Biochemist: The target is an archaeal DUF7352 domain-containing protein: MKIFKYELKITDYQSLYLFEGAKILHIAEQDGKLFLWALVNPVAKHSWTVKIRIVGKGDSFNDIEEFPDFLGTAIMRSGSLVFHVFANLETKKQ

The starting binder is a nanobody, numbered sequentially: QVQLQESGGGLVQAGGSLRLSCAASGSPIEIFPVGWYRQAPGKQREFVAISAGEETDYAGSVKGRFTISRDNAKNTVYLQMNSLEPEDTAVYYCNVNKPRRDYWGQGTQVTVSA

Predicted structure:
């Protein structure tokens, strides 16, 4: 298992494709960009789709049932930008 | 659906270099894990290199000599192979790791002579 870093776009919705069995560890700013760290098996045969929802201060978050997994809060630009990152970690939900 | 086409293989003397290319079509590959594997005659296919997110990883036997990279504008993955050894002789395959399914190219032969 290795720790991999993935850049997240600052946008309301996106999909991230991680190795199957990945465990998301942390969300943070680095050098003005938003990153996600995950513990991965880089020889896993398949990937998982992780649907990500980013919510800023004052944004509506009416679809929390679709994004039940809180990943963390990134504080950027010396505190002037705050982003809350949610996900749906199940790719085969019923 | 993704189609993968490797190229850049050939015959090279020990200590030489080759650059393999893997051109993808049918779907962008930027957001998926992509890698290189190899298979020598009579051996199982083995891991060589992987690129995913902001990271790369390598098999111990090639670390420091091989470099995986991407050109997302060309939807292409590369393997730069330096300081080649006869033990690197194999068919090299690229791989795209998507949900539910891996995609593989047909392979390109690399032969390293003493």
């Amino acid at each position: 298992m290795k720790i991999f870093k993935y850049e997240l776009k600052i946008t309301d919705y996106q999909s991230l494709y991680l190795f199957e069995g990945a465990k998301i560890l942390h969300i943070a700013e680095q050098d003005g960009k938003l990153f996600l760290w995950a513990l991965v098996n880089p020889v896993a045969k398949h990937s998982w789709t992780v649907k990500i929802r980013i919510v800023g201060k004052g944004d509506s978050f009416n679809d929390i049932e679709e994004f039940p997994d809180f990943l963390g809060t990134a504080i950027m630009r010396s505190g002037s930008l705050v982003f809350h990152v949610f996900a749906n970690l199940e790719t085969k939900k019923q | 659906q993704v189609q993968l086409q490797e190229s850049g293989g050939g015959l090279v003397q020990a200590g030489g270099s080759l650059r393999l290319s893997c051109a993808a079509s049918g779907s962008p590959i930027e957001i998926f894990p992509v890698g290189w594997y190899r298979q020598a005659p009579g051996k199982q296919r083995e891991f060589v290199a992987i690129s995913a997110g902001e990271e790369t990883d390598y098999a111990g036997s090639v670390k420091g000599r091989f470099t995986i990279s991407r050109d997302n504008a060309k939807n292409t993955v590369y393997l730069q192979m330096n300081s080649l050894e006869p033990e690197d002789t194999a068919v090299y395959y690229c791989n795209v790791n998507k949900p539910r399914r891996d995609y593989w190219g047909q392979g390109t032969q690399v032969t390293v002579s003493a």

Structural biologist: Every structure and binding outcome here is a computed prediction, not a measurement.

Biochemist: Binder Phe32, in CDR1, rests on target Tyr17, while Asn97, in CDR3, hydrogen-bonds to target Ala44, Lys45 and Ser47. Could p.Phe32Asp + p.Asn97Tyr cost the binder some grip?

Structural biologist: Yes, the predicted grip loosens greatly, leaving no reliable arrangement. Aspartate probably suits an aromatic neighbor poorly, but either substitution could be responsible.

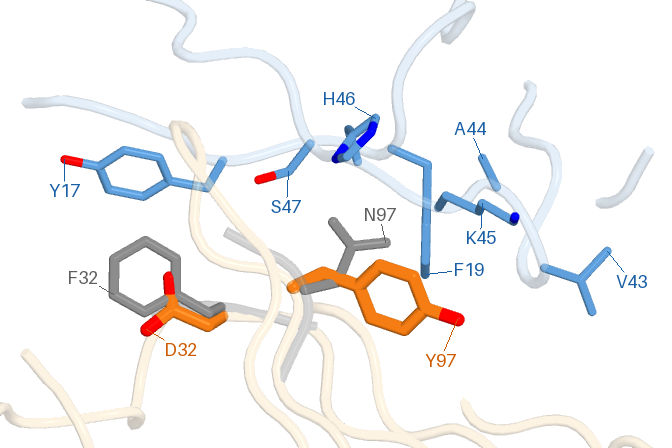
Substitutions p.Phe32Asp + p.Asn97Tyr, laid onto the earlier pose near target Tyr17 and Ser47, with old side chains gray, new ones orange and target residues blue. The close-ups each come from a single predicted structure, whose polar contacts are dashed; the description keeps to bonds found in a majority of the models.

Biochemist: Binder Gly53, in CDR2, grazes target Lys5 and Tyr6. Tell me if p.Gly53Ser + p.Asn97Gln, again replacing that hydrogen-bonding asparagine, compromises binding.

Structural biologist: Yes, predicted binding is severely compromised, and the placement is uncertain. Serine may crowd the loop, or glutamine may misalign the hydrogen bonds.

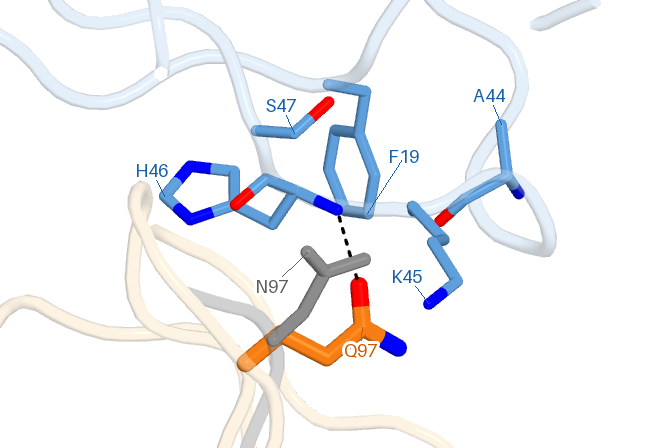
Substitution p.Asn97Gln beside target Ala44, Lys45 and Ser47.

Biochemist: Binder Pro99, in CDR3, leans against target Tyr17. Is p.Pro99Met expected to increase affinity?

Structural biologist: No, a large decrease is expected, with no dependable docking. Methionine is also nonpolar, so proline's rigid ring may be what matters.

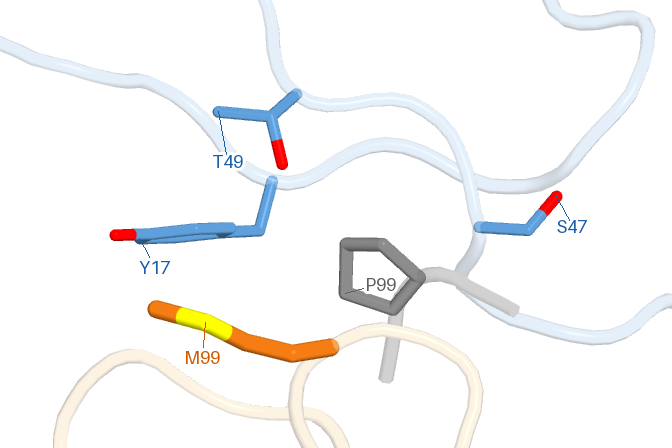
Substitution p.Pro99Met near target Tyr17, Ser47 and Thr49.

Biochemist: In CDR2, Ile50 touches target Phe19; Glu54 pairs backbones with target Lys5 and contacts Tyr6 and Phe35. Does the binder bind better with p.Ile50Leu + p.Glu54Asp?

Structural biologist: No, far worse in the prediction, which finds no convincing complex. Both substitutions are conservative, so exact shape may matter at one site or both.

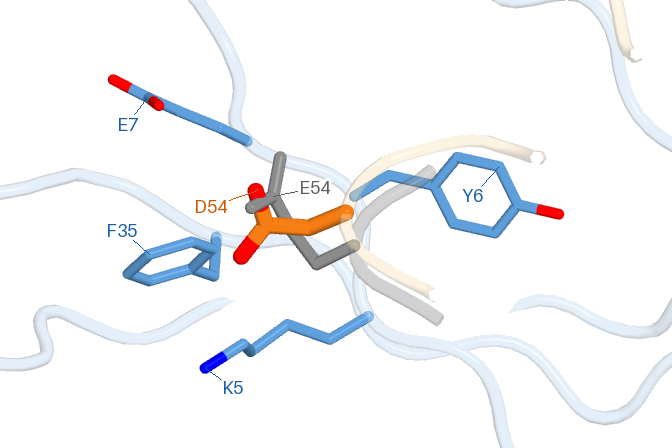
Substitution p.Glu54Asp near target Lys5, Glu7 and Phe35.

Biochemist: Back to binder Gly53 and Glu54, both beside target Lys5 and Tyr6. True or false: with p.Gly53Leu + p.Glu54Phe, this variant binds less well than the working design.

Structural biologist: True, predicted binding is much weaker and the position unclear. The added bulk may obstruct backbone pairing with target Lys5.

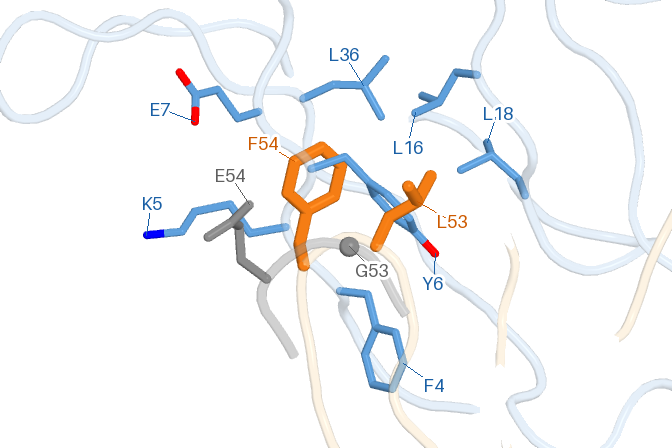
Substitutions p.Gly53Leu + p.Glu54Phe, laid onto the earlier pose near target Lys5 and Tyr6.

Biochemist: Is p.Ile50Tyr alone, at the contact with target Phe19, bad news for binding?

Structural biologist: Yes, very bad news in the model, which cannot settle on a fit. The aromatic ring probably overfills the space isoleucine occupies.

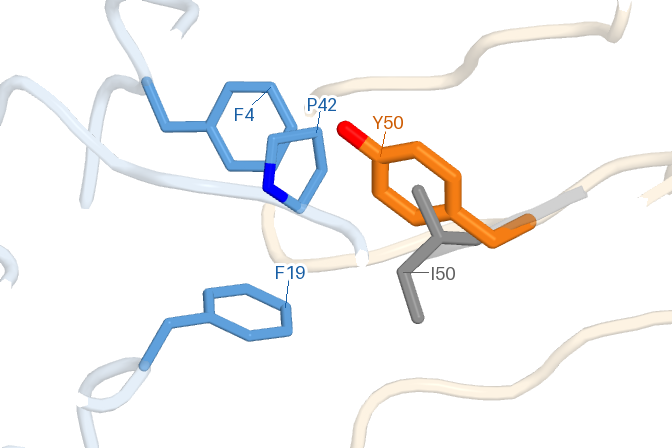
Substitution p.Ile50Tyr near target Phe4, Phe19 and Pro42.

Biochemist: Binder Pro33, in CDR1, also meets target Phe19. Could p.Pro33Leu loosen the grip?

Structural biologist: Yes, the predicted grip loosens sharply, with no trustworthy placement. Leucine may be too large, or the loop may need proline's stiffness.

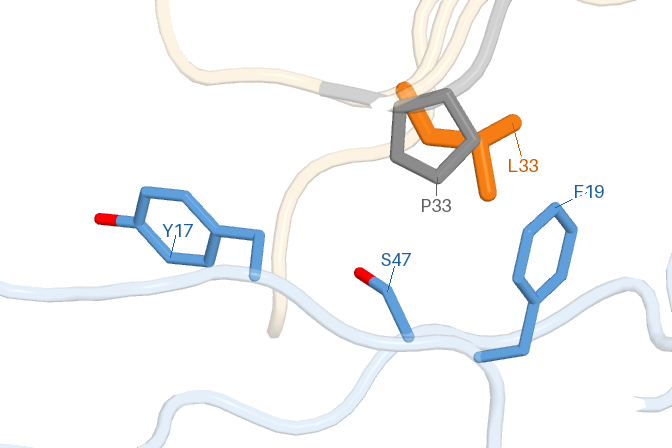
Substitution p.Pro33Leu near target Tyr17, Phe19 and Ser47.

Biochemist: Tell me if p.Phe32Leu, where the binder's ring meets target Tyr17, compromises binding.

Structural biologist: No, predicted binding is about the same. Leucine still touches Tyr17, so an aromatic ring seems unnecessary. Without a gain, the starting sequence remains the working design.

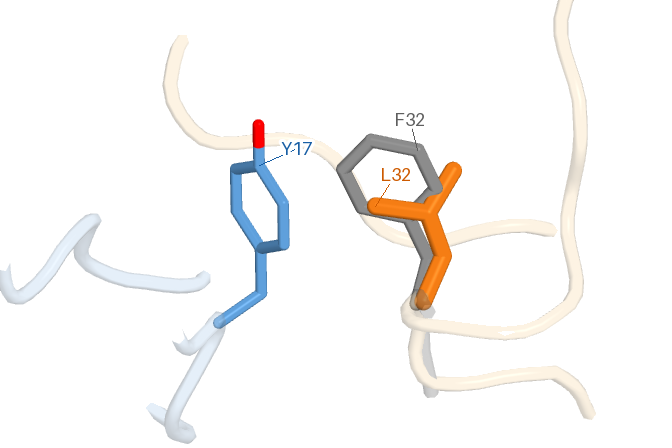
Substitution p.Phe32Leu beside target Tyr17.

Biochemist: Glu55, in CDR2, contacts target Phe4 and Lys5, hydrogen-bonding to the latter's backbone. Asp102, in CDR3, brushes target Lys45 and His46. Is p.Glu55Asp + p.Asp102Gln expected to increase affinity?

Structural biologist: Yes, an increase is expected, and both join the working design. Asp55 keeps the hydrogen bond and Phe4 contact, while Gln102 lies against target Lys45 and hydrogen-bonds to its backbone. Glutamine's extra reach may help, though neither substitution is isolated.

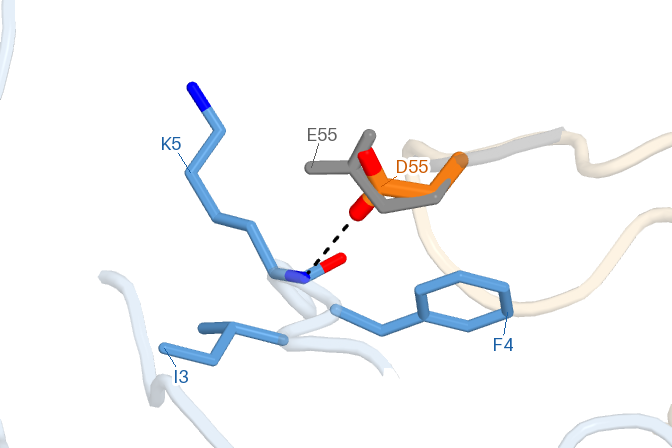
Substitution p.Glu55Asp beside target Phe4 and Lys5.

Biochemist: Binder Gly53 only skims target Lys5 and Tyr6. Does the binder bind better with p.Gly53Ile?

Structural biologist: No, the prediction is far worse, without a credible complex. Like the serine and leucine variants, this suggests the loop needs glycine's smallness or backbone freedom.

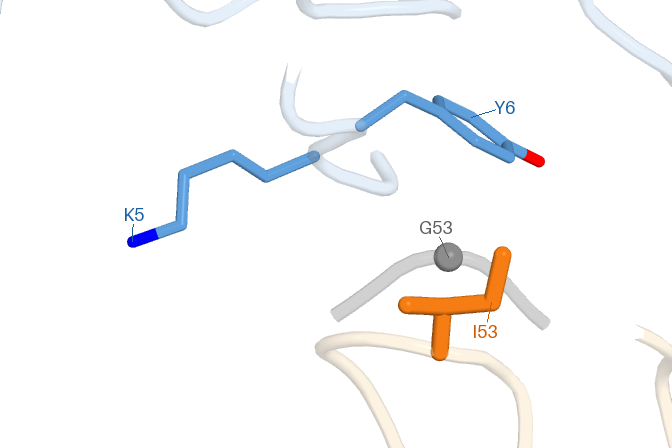
Substitution p.Gly53Ile near target Lys5 and Tyr6.

Biochemist: Ile31, in CDR1, touches target Tyr17. Binder Glu54 contacts target Lys5 and Phe35, close to Glu7. True or false: with p.Ile31Pro + p.Glu54Leu, the binder falls behind the working design.

Structural biologist: False, it is predicted to bind better, and both carry forward. Pro31 still meets Tyr17. Leu54 retains the Lys5 backbone bond and the Lys5 and Phe35 contacts, while removing a negative charge near Glu7. Relieved repulsion is plausible, though proline may contribute.

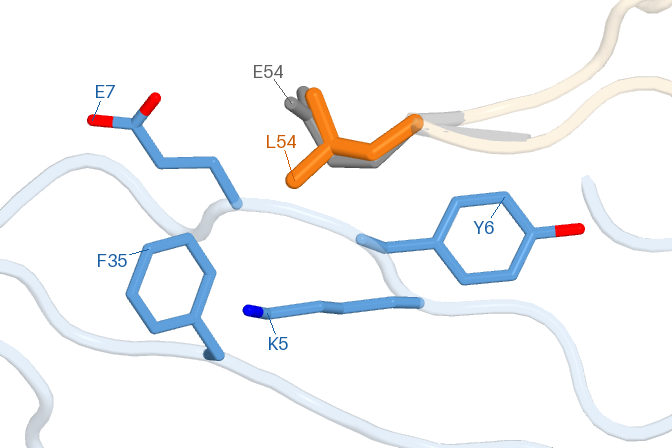
Substitution p.Glu54Leu near target Lys5, Glu7 and Phe35.

Biochemist: Binder Phe32 still rests on target Tyr17. Is p.Phe32Trp bad news?

Structural biologist: Yes, predicted binding is much worse. Tryptophan also touches Tyr17, so the contacts don't explain it; its larger ring may fit awkwardly.

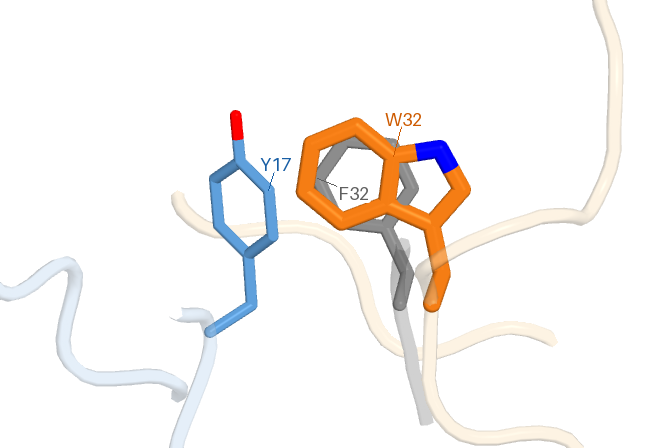
Substitution p.Phe32Trp beside target Tyr17.

Biochemist: Binder Ile50 touches target Phe19, and Asn97 now hydrogen-bonds to target Ala44 and Ser47. Could p.Ile50Arg + p.Asn97Ser cost some grip?

Structural biologist: Yes, a great deal is predicted to go, and the docking becomes uncertain. A long, charged arginine probably suits that nonpolar site badly, but serine may share the blame.

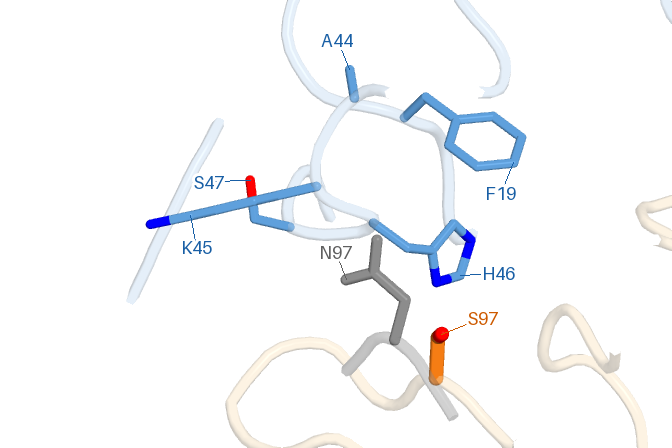
Substitution p.Asn97Ser near target Ala44 and Ser47.

Biochemist: Binder Leu54 lies against target Lys5 and Phe35. Tell me if p.Leu54Ser compromises binding.

Structural biologist: Yes, predicted binding weakens. Serine keeps the backbone pairing and adds a hydrogen bond to the Lys5 backbone, but loses Phe35. That nonpolar contact appears worth more than the added bond.

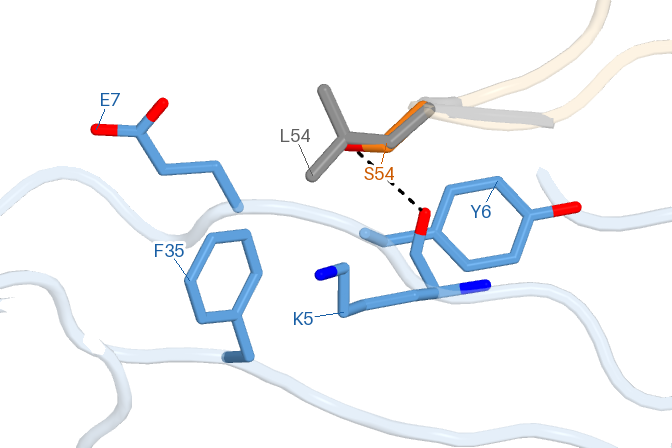
Substitution p.Leu54Ser near target Lys5 and Phe35.

Biochemist: Is p.Phe32Ile, again opposite target Tyr17, expected to increase affinity?

Structural biologist: No, a decrease is expected. Isoleucine reaches Tyr17 and binder Pro99 gains contact with target Trp48, but binder Asn97 loses a hydrogen bond to target Ser47. Since leucine is tolerated, branching next to the backbone may be the problem.

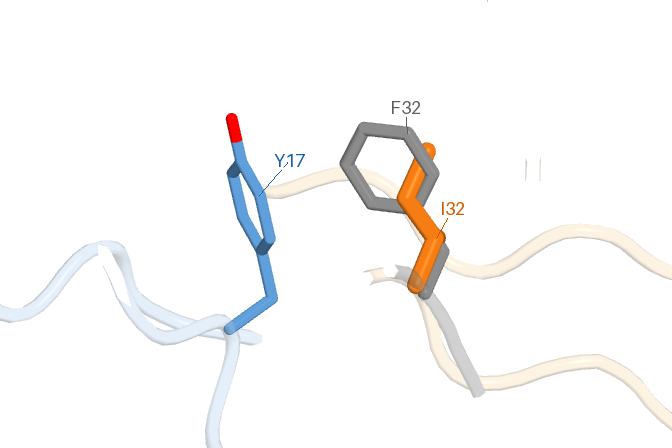
Substitution p.Phe32Ile beside target Tyr17.

Biochemist: Binder Asn97 hydrogen-bonds to target Ala44 and Ser47. Does the binder bind better with p.Asn97Lys alone?

Structural biologist: Yes, better in the prediction, so it enters the working design. Lys97 keeps hydrogen bonds to Ala44 and, through its own backbone, Ser47, and stretches along target Phe19, Ala44, Lys45 and His46. Binder Pro33 now touches Ser47 and binder Lys98 pairs backbones with it, although Gln102 loses its hydrogen bond to Lys45. Lysine's long, flexible chain probably supplies extra packing while leaving a polar tip.

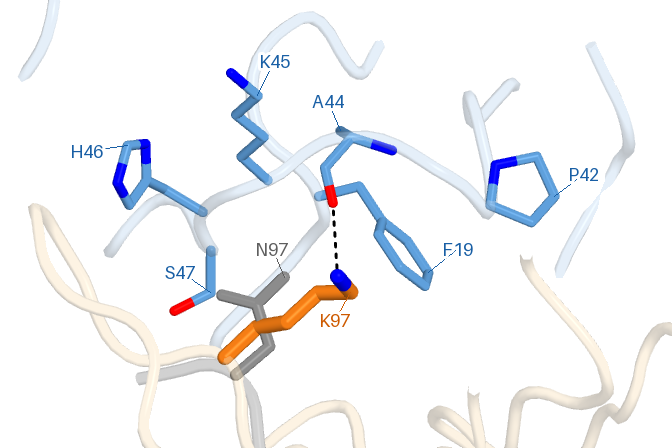
Substitution p.Asn97Lys near target Phe19, Ala44, Lys45, His46 and Ser47.

Biochemist: Ala52, in CDR2, nestles against target Phe4 and Phe19; binder Asp55 touches Phe4 and hydrogen-bonds to target Lys5. True or false: with p.Ala52Tyr + p.Asp55Trp, binding falls below the working design's.

Structural biologist: True, predicted binding drops steeply, with no reliable fit. Large rings probably crowd this patch, though either could be the cause.

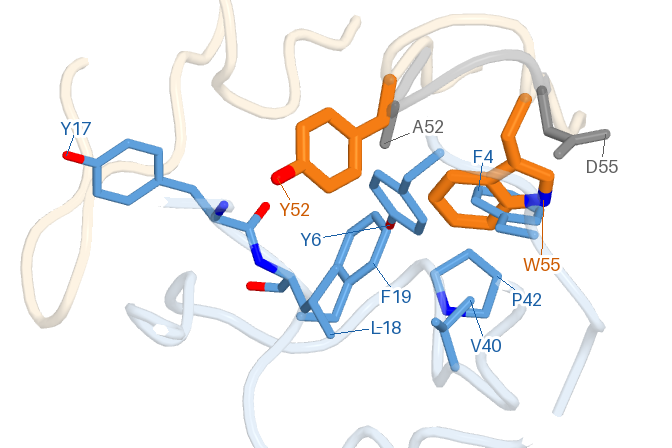
Substitutions p.Ala52Tyr + p.Asp55Trp, laid onto the earlier pose near target Phe4 and Phe19.

Biochemist: Binder Leu54 touches target Phe35 and pairs backbones with target Lys5. Is p.Leu54Pro bad news?

Structural biologist: Yes, very bad in the model, which leaves the placement unresolved. Proline lacks an amide hydrogen and restricts the backbone, so it probably disrupts that pairing.

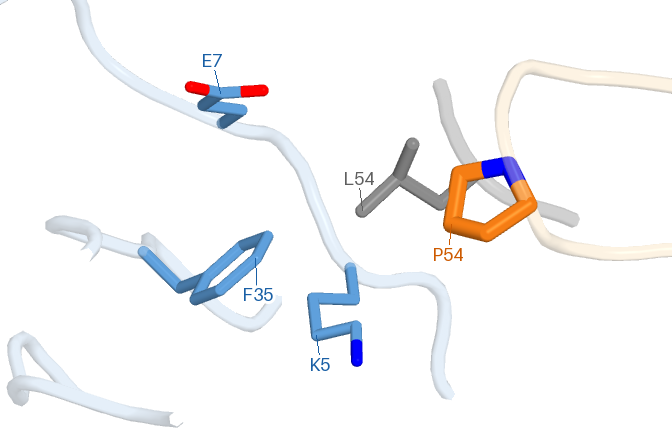
Substitution p.Leu54Pro near target Lys5 and Phe35.

Biochemist: Binder Pro31 touches target Tyr17, and binder Lys98 pairs backbones with target Ser47. Could p.Pro31Ile + p.Lys98Leu cost some grip?

Structural biologist: No, the predicted grip stays about the same, and neither is kept. Both contacts persist, as one might expect for a bond made through the backbone. Restoring Ile31 without evident cost hints that Leu54 drives the earlier gain, though the accompanying substitution clouds this.

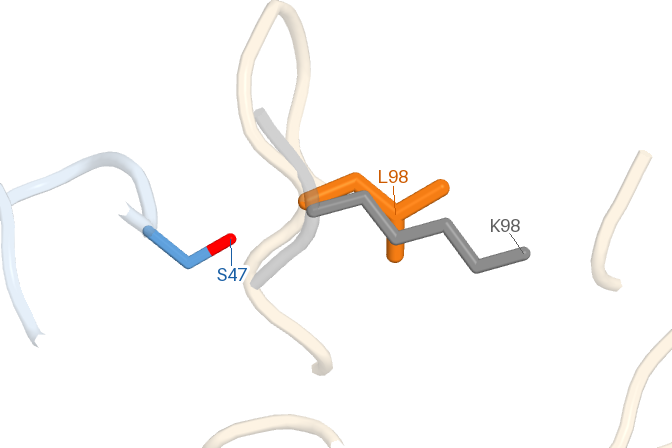
Substitution p.Lys98Leu beside target Ser47.

Biochemist: Which design comes out best overall?

Structural biologist: The one carrying p.Ile31Pro + p.Glu54Leu + p.Glu55Asp + p.Asn97Lys + p.Asp102Gln, with a confidently modelled interface and far better predicted binding than the start: QVQLQESGGGLVQAGGSLRLSCAASGSPIEPFPVGWYRQAPGKQREFVAISAGLDTDYAGSVKGRFTISRDNAKNTVYLQMNSLEPEDTAVYYCNVKKPRRQYWGQGTQVTVSA

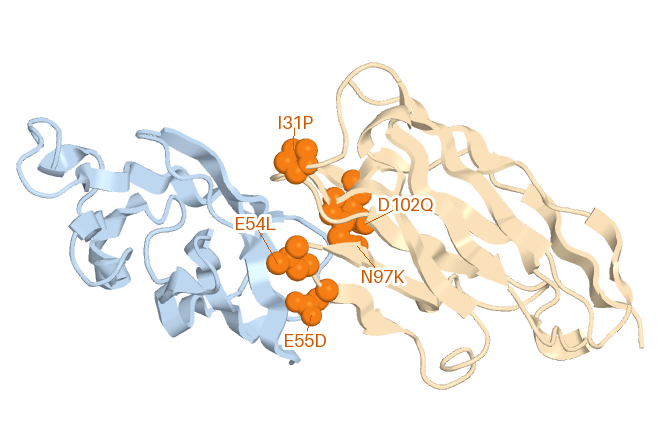
The final complex, target pale blue and binder pale orange, with side chains that differ from the start as orange spheres.

Biochemist: What does this target want from a binder?

Structural biologist: The predictions favor closely fitted nonpolar side chains against its aromatics: binder Pro31 or Ile31, Phe32 or Leu32, and Pro99 at target Tyr17, and binder Pro33, Ile50 and Ala52 around target Phe19. They favor backbone pairing from binder position 54 to target Lys5, with glycine at 53 and a leucine at 54 that reaches target Phe35 without bringing negative charge near Glu7.

Beside the target's Ala44 to Ser47 stretch, they favor the long binder Lys97, with backbone bonds from 97 and 98 to Ser47. Binder Asp55 and Gln102 are favored as a pair. The binder's Asp57 salt bridge to target Lys2 and framework Phe47 contact with target Val43 remain, though no variant probes them.

The predictions disfavor replacing binder Gly53, Pro33 or Pro99, tryptophan or isoleucine at 32, tyrosine at 50, and serine or proline at 54. Extra bulk at 52 or 55 is also suspect.